Client: What is the target, and where does the binder sit?

Consultant: It is a DUF1858 domain-containing protein from the Bacteroidota/Chlorobiota group. The site spans a helical surface and a neighbouring loop. Every structure and binding outcome here comes from computation, not measurement.

Client: Here is the target: MERIEHTTTIEDLVENVPRVVGYLIDQGLPCIVCGQPVWGTLAEMAREKGRTDQEIDKLIADMNSKLVLKKSP

And the starting design, a 90-residue minibinder: GIEARALSDDEVEVREGRYRVLATVEREEDGRDYEFSLRAYSLRDPSVPPLERRMDVEFESERPQSARMLREIMRLFAILLIRRFRRRLQ

In silico complex, binder last:
């Protein structure tokens, strides 16, 4: 996965960048809730949990910076 | 449906129809990383090799995550692995 976008599904995100699970839990946005799989996009989940569009934009940028754009060989 | 059983604080069995997943978790020496190991089996066809996955999850805190939270994560990974396994079988 080269980049996380608003349309990235939680399923794809977890499968390709599993480190995101801990990050999201730390941000108060667990991609799992009481044994329920989260269906849908990252943006949809965050909005359902009360995040504004501006907060979602910042979240995605932070995730790309910390979890996807790490220097790799 | 999906049936999950905790075999211990660090091991979960998940079954859905003809698929079975064993998932385990180990806390790494740095205290922040957890390594999840999963092995999925086809119960319909024993000749199909198990599908194996290893996943690392990192938290900001060095305090141990609760067994409940780790079991939830194991269940999530197992469900996703079953879905991947099913998609590969025609």
């Amino acid at each position: 996965m080269e980049r996380i976008e608003h349309t990235t599904t939680i399923e794809d995100l977890v499968e390709n960048v599993p480190r995101v699970v801990g990050y999201l839990i730390d941000q108060g946005l667990p991609c799992i809730v009481c044994g329920q799989p989260v269906w849908g996009t990252l943006a949809e989940m965050a909005r359902e949990k009360g995040r504004t569009d501006q907060e979602i934009d910042k979240l995605i940028a932070d995730m790309n910076s910390k979890l996807v754009l790490k220097k790799s060989p | 449906g999906i049936e999950a059983r905790a075999l211990s604080d660090d091991e979960v069995e998940v079954r859905e129809g003809r698929y079975r997943v064993l998932a385990t978790v180990e806390r790494e020496e740095d205290g922040r990383d957890y390594e999840f190991s999963l092995r999925a089996y086809s119960l319909r066809d024993p000749s199909v090799p198990p599908l194996e996955r290893r996943m690392d999850v990192e938290f900001e805190s060095e305090r141990p995550q609760s067994a409940r939270m780790l079991r939830e994560i194991m269940r999530l990974f197992a469900i996703l692995l079953i879905r991947r396994f099913r998609r590969r079988l025609q």

How do they meet?

Consultant: The binder presents a strand and a helix to the target's helical stretch, E11 to Q27, and its loop, I32 to P37. Each round mutates the binder and compares the result with the parent sequence, the best design so far. Contact partners are target residues unless I say otherwise.

Client: What does E72->Q do to the interaction?

Consultant: Nothing notable; it is predicted to hold. On the binder's helix, E72 only grazes target I32. Glutamine drops the charge and rests against V33 and C34, while binder L76 loses I32, for no net gain.

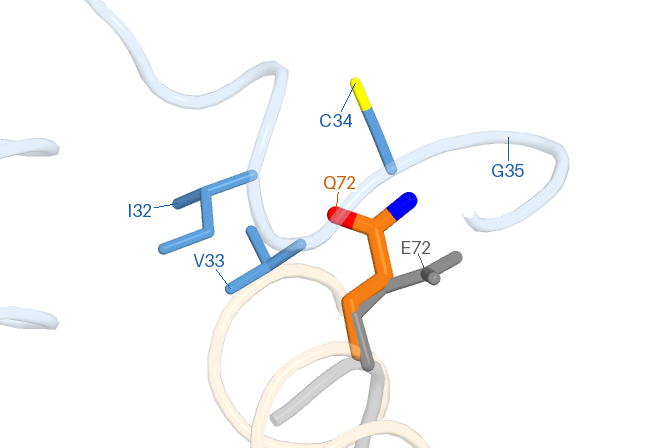
E72->Q beside target I32, V33, C34 and G35, with the old side chain gray, the new one orange and target residues blue. Dashes in these pictures mark polar contacts in a single prediction; the text goes by what most predictions agree on, which may be fewer bonds.

Client: Does L76->Y, on the same helix, favour binding or disfavour it?

Consultant: The prediction disfavours it. Leucine lies against target V14 and I32. Tyrosine keeps both and adds C31 and P37, but binder R87 loses its salt bridge to E15. A rigid ring with a polar tip may fit this hydrophobic patch poorly despite touching more of it.

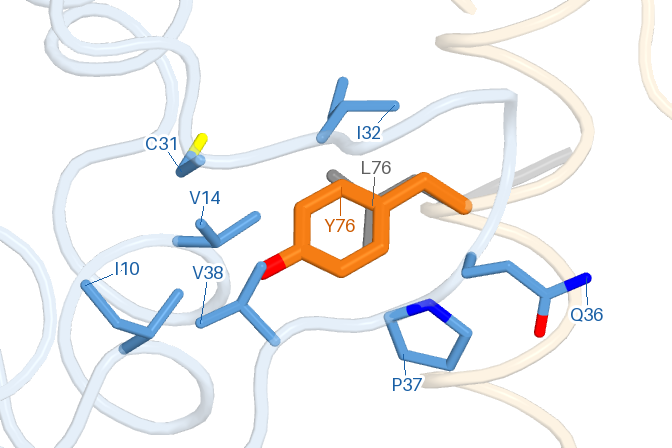
L76->Y among target V14, C31, I32 and P37.

Client: Could E72->Y boost binding?

Consultant: No, it is predicted to reduce it. Tyrosine makes fuller contact with target I32 than glutamate does, and binder L76 gains P37. Those contacts don't explain the decline, though the ring may be too bulky beside the loop.

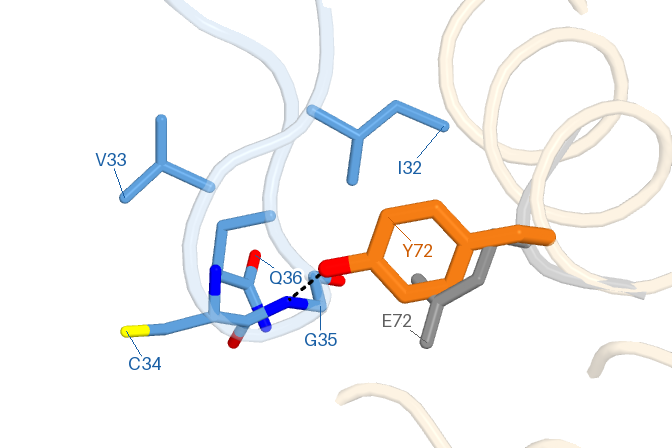
E72->Y alongside the target loop from I32 to Q36.

Client: Would E72->S raise or lower binding?

Consultant: Neither, in the prediction. Serine swaps the faint touch on target I32 for contact with V33. As with glutamine, a neutral polar side chain serves, suggesting that this parent sequence gains little from the charge.

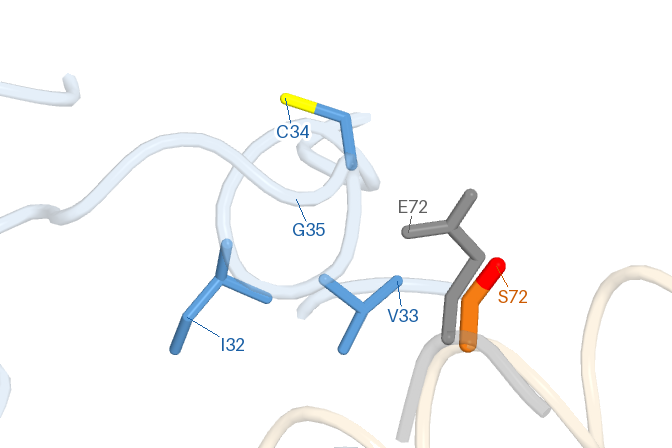
E72->S near target I32, V33, C34 and G35.

Client: Does E58->Y retain, exceed or fall short of the parent sequence's binding?

Consultant: It is predicted to retain it. E58, on the binder's strand, merely brushes target R19, G22, Y23 and D26. Tyrosine leans on R19, and binder E60 no longer sits close to the like-charged D26, yet no benefit shows.

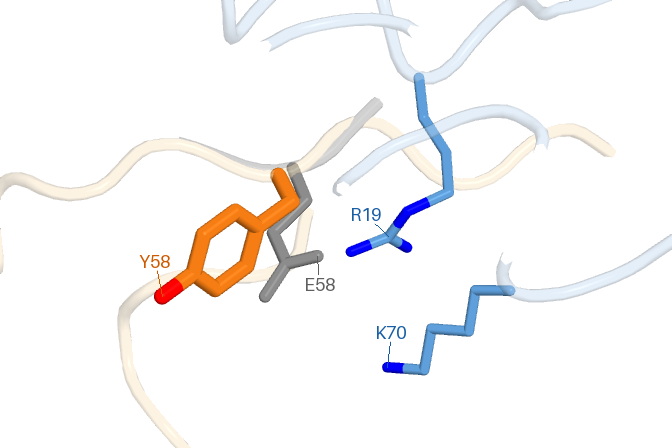
E58->Y with target R19 and K70.

Client: Following E58->I, how does the binder compare?

Consultant: It is expected to bind comparably. Isoleucine suits a strand and turns the light touch on target R19 into real contact, but covering that arginine seems to earn little.

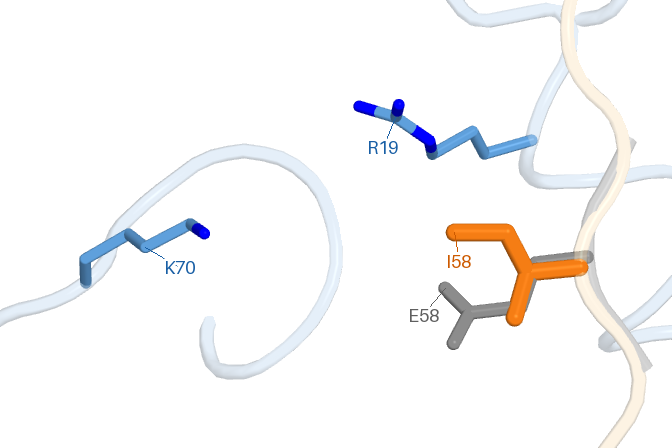
E58->I with target R19 and K70.

Client: What does R75->L do to the interaction?

Consultant: The modelled interaction holds. From the binder's helix, arginine lies against target G35 and hydrogen-bonds to its backbone. Leucine cannot make that bond but contacts I32 and G35, while binder L76 gains P37. Hydrophobic contact may offset the lost bond.

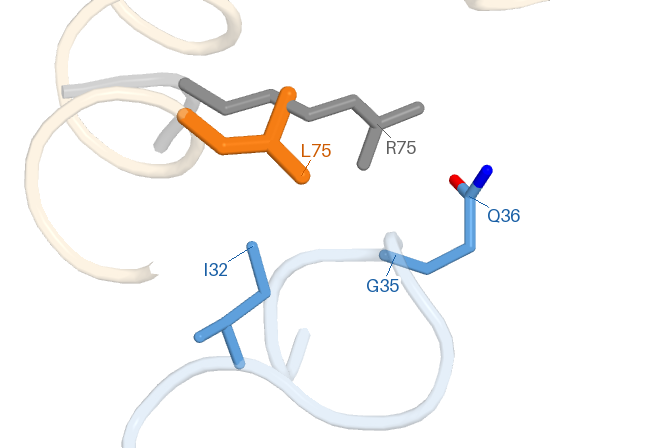
R75->L beside target I32, G35 and Q36.

Client: Does E58->V favour binding or disfavour it?

Consultant: Neither, the prediction suggests. Valine skims the same target residues as glutamate. Elsewhere in the binder, L76 gains P37, I79 gains Q36 and R87 loses its salt bridge to E11. With nothing yet improving on it, the starting design remains the parent sequence.

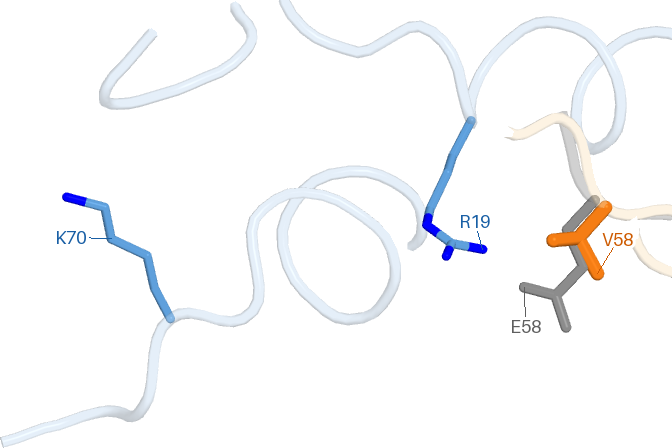
E58->V with target R19 and K70.

Client: Could L76->M boost binding?

Consultant: Yes, it is predicted to, and it becomes the parent sequence. Methionine keeps leucine's contacts with target V14 and I32, adds Q36 and P37, and forms a backbone-to-backbone hydrogen bond with G35. Its flexible, unbranched chain probably lets the loop settle against the helix in a way that leucine and tyrosine do not. The gain comes despite binder I73 losing I25, R83 losing W39 and R87 losing its salt bridge to E11.

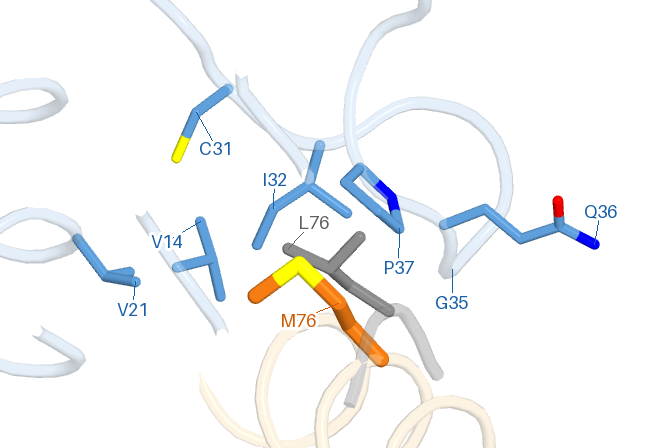
L76->M among target V14, I32, G35, Q36 and P37.

Client: Would E60->R raise or lower binding?

Consultant: Raise it, by the prediction, so it joins M76 in the parent sequence. This binder loop residue rests on target D26 and hydrogen-bonds to it through the backbone. Arginine keeps both interactions while removing a negative charge from beside the aspartate. No salt bridge appears, so the likely benefit is a better general match of charge.

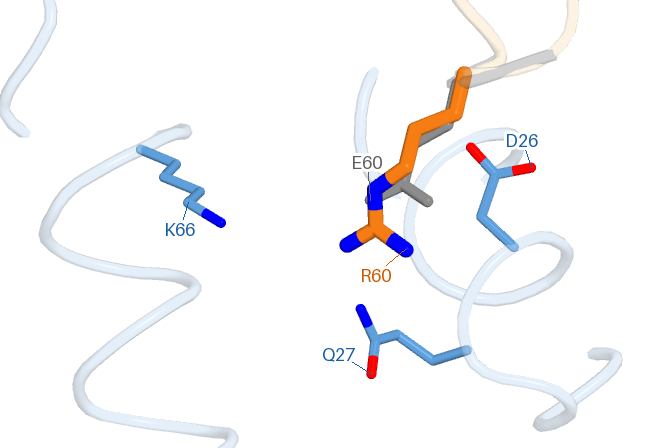
E60->R near target D26, Q27 and K66.

Client: Does R60->K retain, exceed or fall short of that binding?

Consultant: It is expected to retain it. Lysine keeps the backbone hydrogen bond and the contact with target D26, suggesting that charge matters more here than arginine's particular shape. R60 stays.

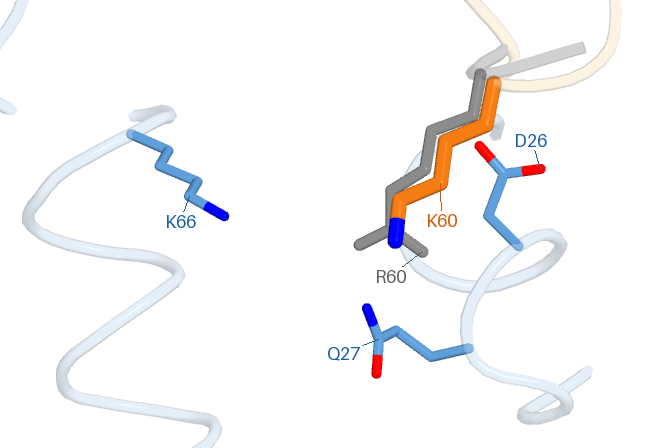
R60->K near target D26, Q27 and K66.

Client: Following E72->D, how does the binder compare?

Consultant: It is predicted to bind worse. In this parent sequence, E72 hydrogen-bonds to the backbone of target G35. Aspartate, one carbon shorter, touches G35 without making the bond, plausibly for lack of reach. Binder M76 also trades Q36 for V21 and C31, and L80 gains W39. Glutamine and serine were tolerated in the starting design, where E72 had no such bond to lose.

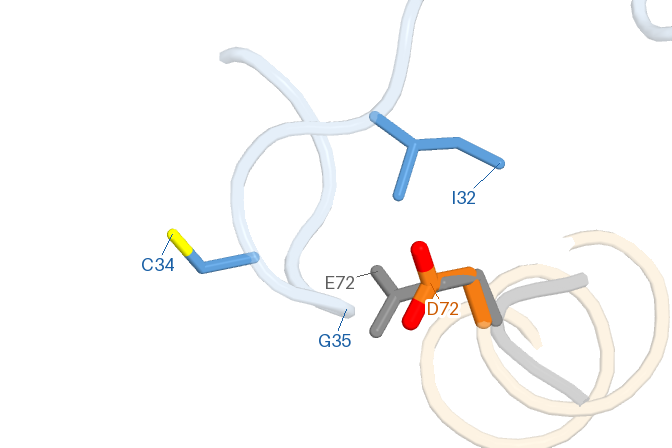
E72->D beside target I32, C34 and G35.

Client: What does R53->K do to the interaction?

Consultant: Little; it is modelled as holding. On the binder's strand, arginine hydrogen-bonds to the backbone of target E15. Lysine keeps the charge but hardly reaches E15, so that bond appears dispensable.

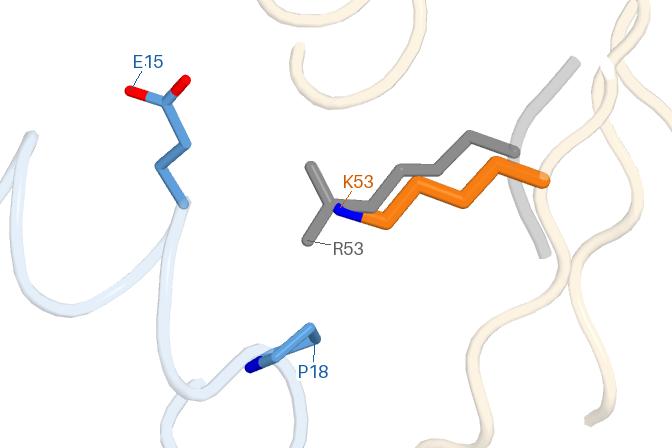
R53->K with target E15 and P18.

Client: Does M69->N favour binding or disfavour it?

Consultant: It disfavours predicted binding. Methionine reaches from the binder's helix to target I25, whereas asparagine makes no lasting contact. A short, polar side chain probably leaves that hydrophobic residue poorly covered.

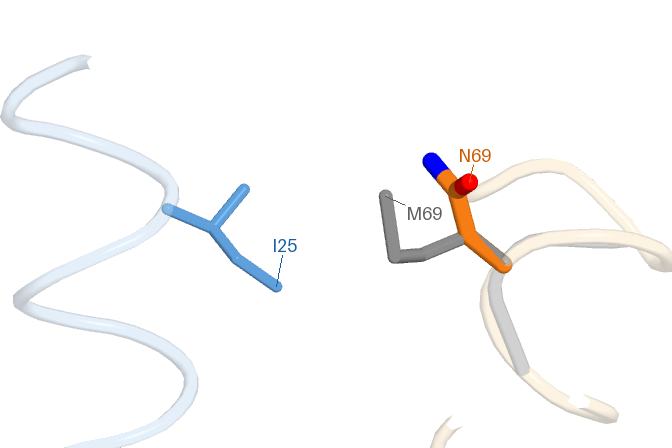
M69->N opposite target I25.

Client: Could F59->W boost binding?

Consultant: No, predicted binding drops sharply. Phenylalanine, on the binder's strand, lies across target G22, I25 and D26. Tryptophan touches the same residues, so the contacts alone don't explain it. Glycine leaves a shallow space on the target helix, which may fit a phenyl ring but not the larger indole.

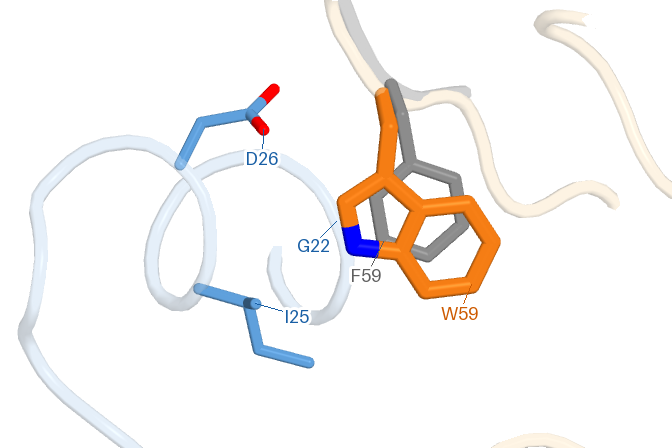
F59->W against target G22, I25 and D26.

Client: Would F77->N raise or lower binding?

Consultant: Lower it greatly, in the prediction. From the binder's helix, phenylalanine covers target V14, P18 and V21. With asparagine, no reliable bound arrangement emerges, so there are no new contacts to read. The ring likely anchors the binder on this nonpolar patch, which a small amide cannot do.

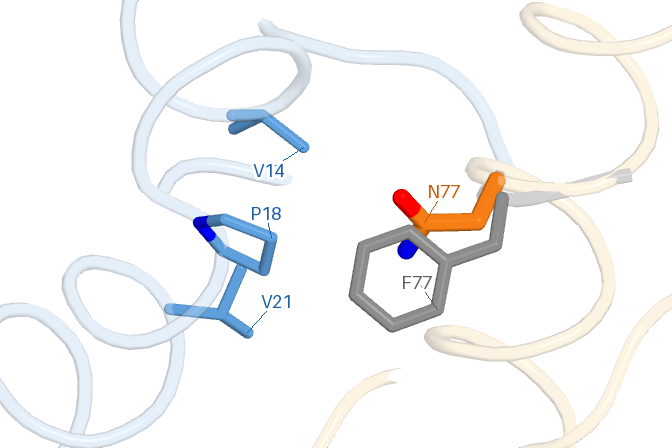
F77->N, laid onto the earlier design's pose, with target V14, P18 and V21.

Client: Does F59->N retain, exceed or fall short of the parent sequence's binding?

Consultant: It is predicted to fall far short. In place of the ring's contacts with target G22, I25 and D26, there is no dependable placement of the binder at all. Together with tryptophan, this suggests that the position needs both hydrophobicity and a close match in size.

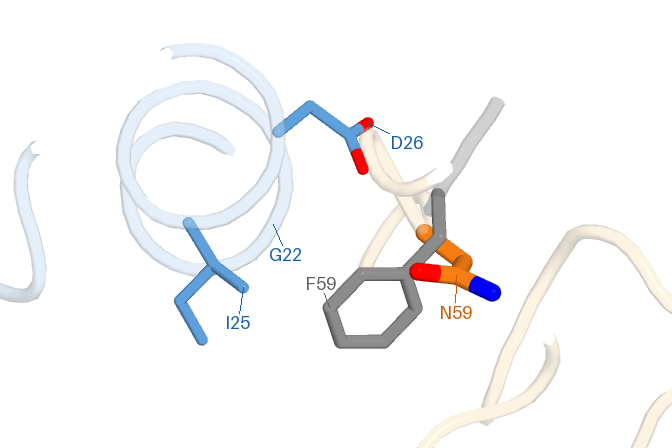
F59->N, laid onto the earlier design's pose, with target G22, I25 and D26.

Client: Following D56->F, how does the binder compare?

Consultant: It is expected to bind better, and the mutation is carried forward. Both side chains at this strand position only graze target P18 and R19, so the contacts don't account for the gain. Phenylalanine generally favours strands more than aspartate does and might steady the one bearing binder M55, V57 and F59, but that is conjecture.

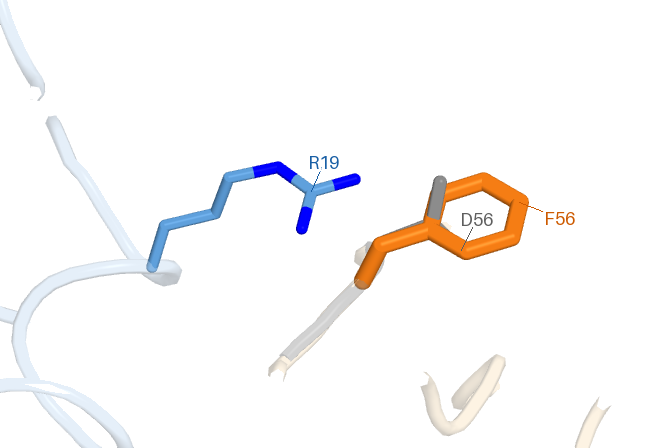
D56->F near target R19.

Client: What does E58->K do to the interaction?

Consultant: It is predicted to loosen it severely. Like glutamate, lysine only brushes target R19, G22, Y23 and D26, while binder M76 gains V21. Those contacts offer no explanation, but repulsion from R19 is plausible, since the uncharged replacements were all tolerated, albeit in an earlier parent sequence.

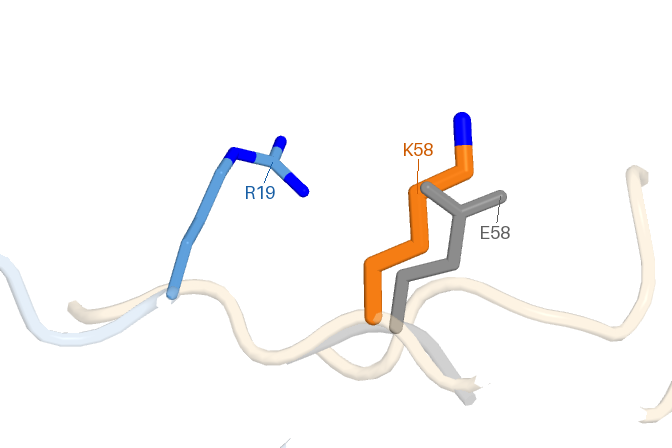
E58->K near target R19.

Client: Which design comes out best overall?

Consultant: The one with D56->F + E60->R + L76->M. It is predicted to bind far better than the starting design, with a confidently modelled interface.

Its sequence is: GIEARALSDDEVEVREGRYRVLATVEREEDGRDYEFSLRAYSLRDPSVPPLERRMFVEFRSERPQSARMLREIMRMFAILLIRRFRRRLQ

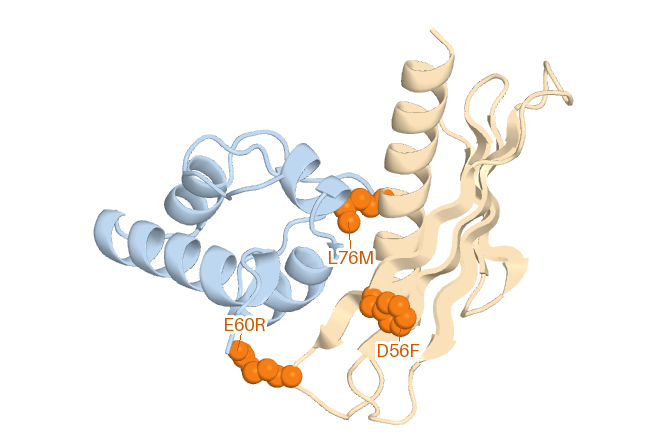
The whole final complex, with the target pale blue, the binder pale orange and side chains that differ from the start as orange spheres.

Client: So what does this target want from a binder?

Consultant: Above all, the predictions favour hydrophobic side chains that fit its helical surface: binder F77 over target V14, P18 and V21, F59 over G22 and I25, and M69 on I25. Against the target loop, they favour flexible methionine at binder position 76 and, alongside it, a glutamate at 72 long enough to reach the G35 backbone.

Around that core, they favour arginine or lysine at binder position 60, beside target D26, and phenylalanine at 56, for unclear reasons. Binder R83, R84 and R87 form salt bridges with target E11 and E15, and binder D33 with R19, though none was mutated to test its worth. Positions 53 and 75 tolerate the replacements tried, and 58 accepts acidic or uncharged side chains.

The predictions argue against asparagine at binder positions 59, 69 and 77, tryptophan at 59, tyrosine at 72 or 76, aspartate at 72 and lysine at 58. On this surface, they reward fit and compatible charge more reliably than extra contact.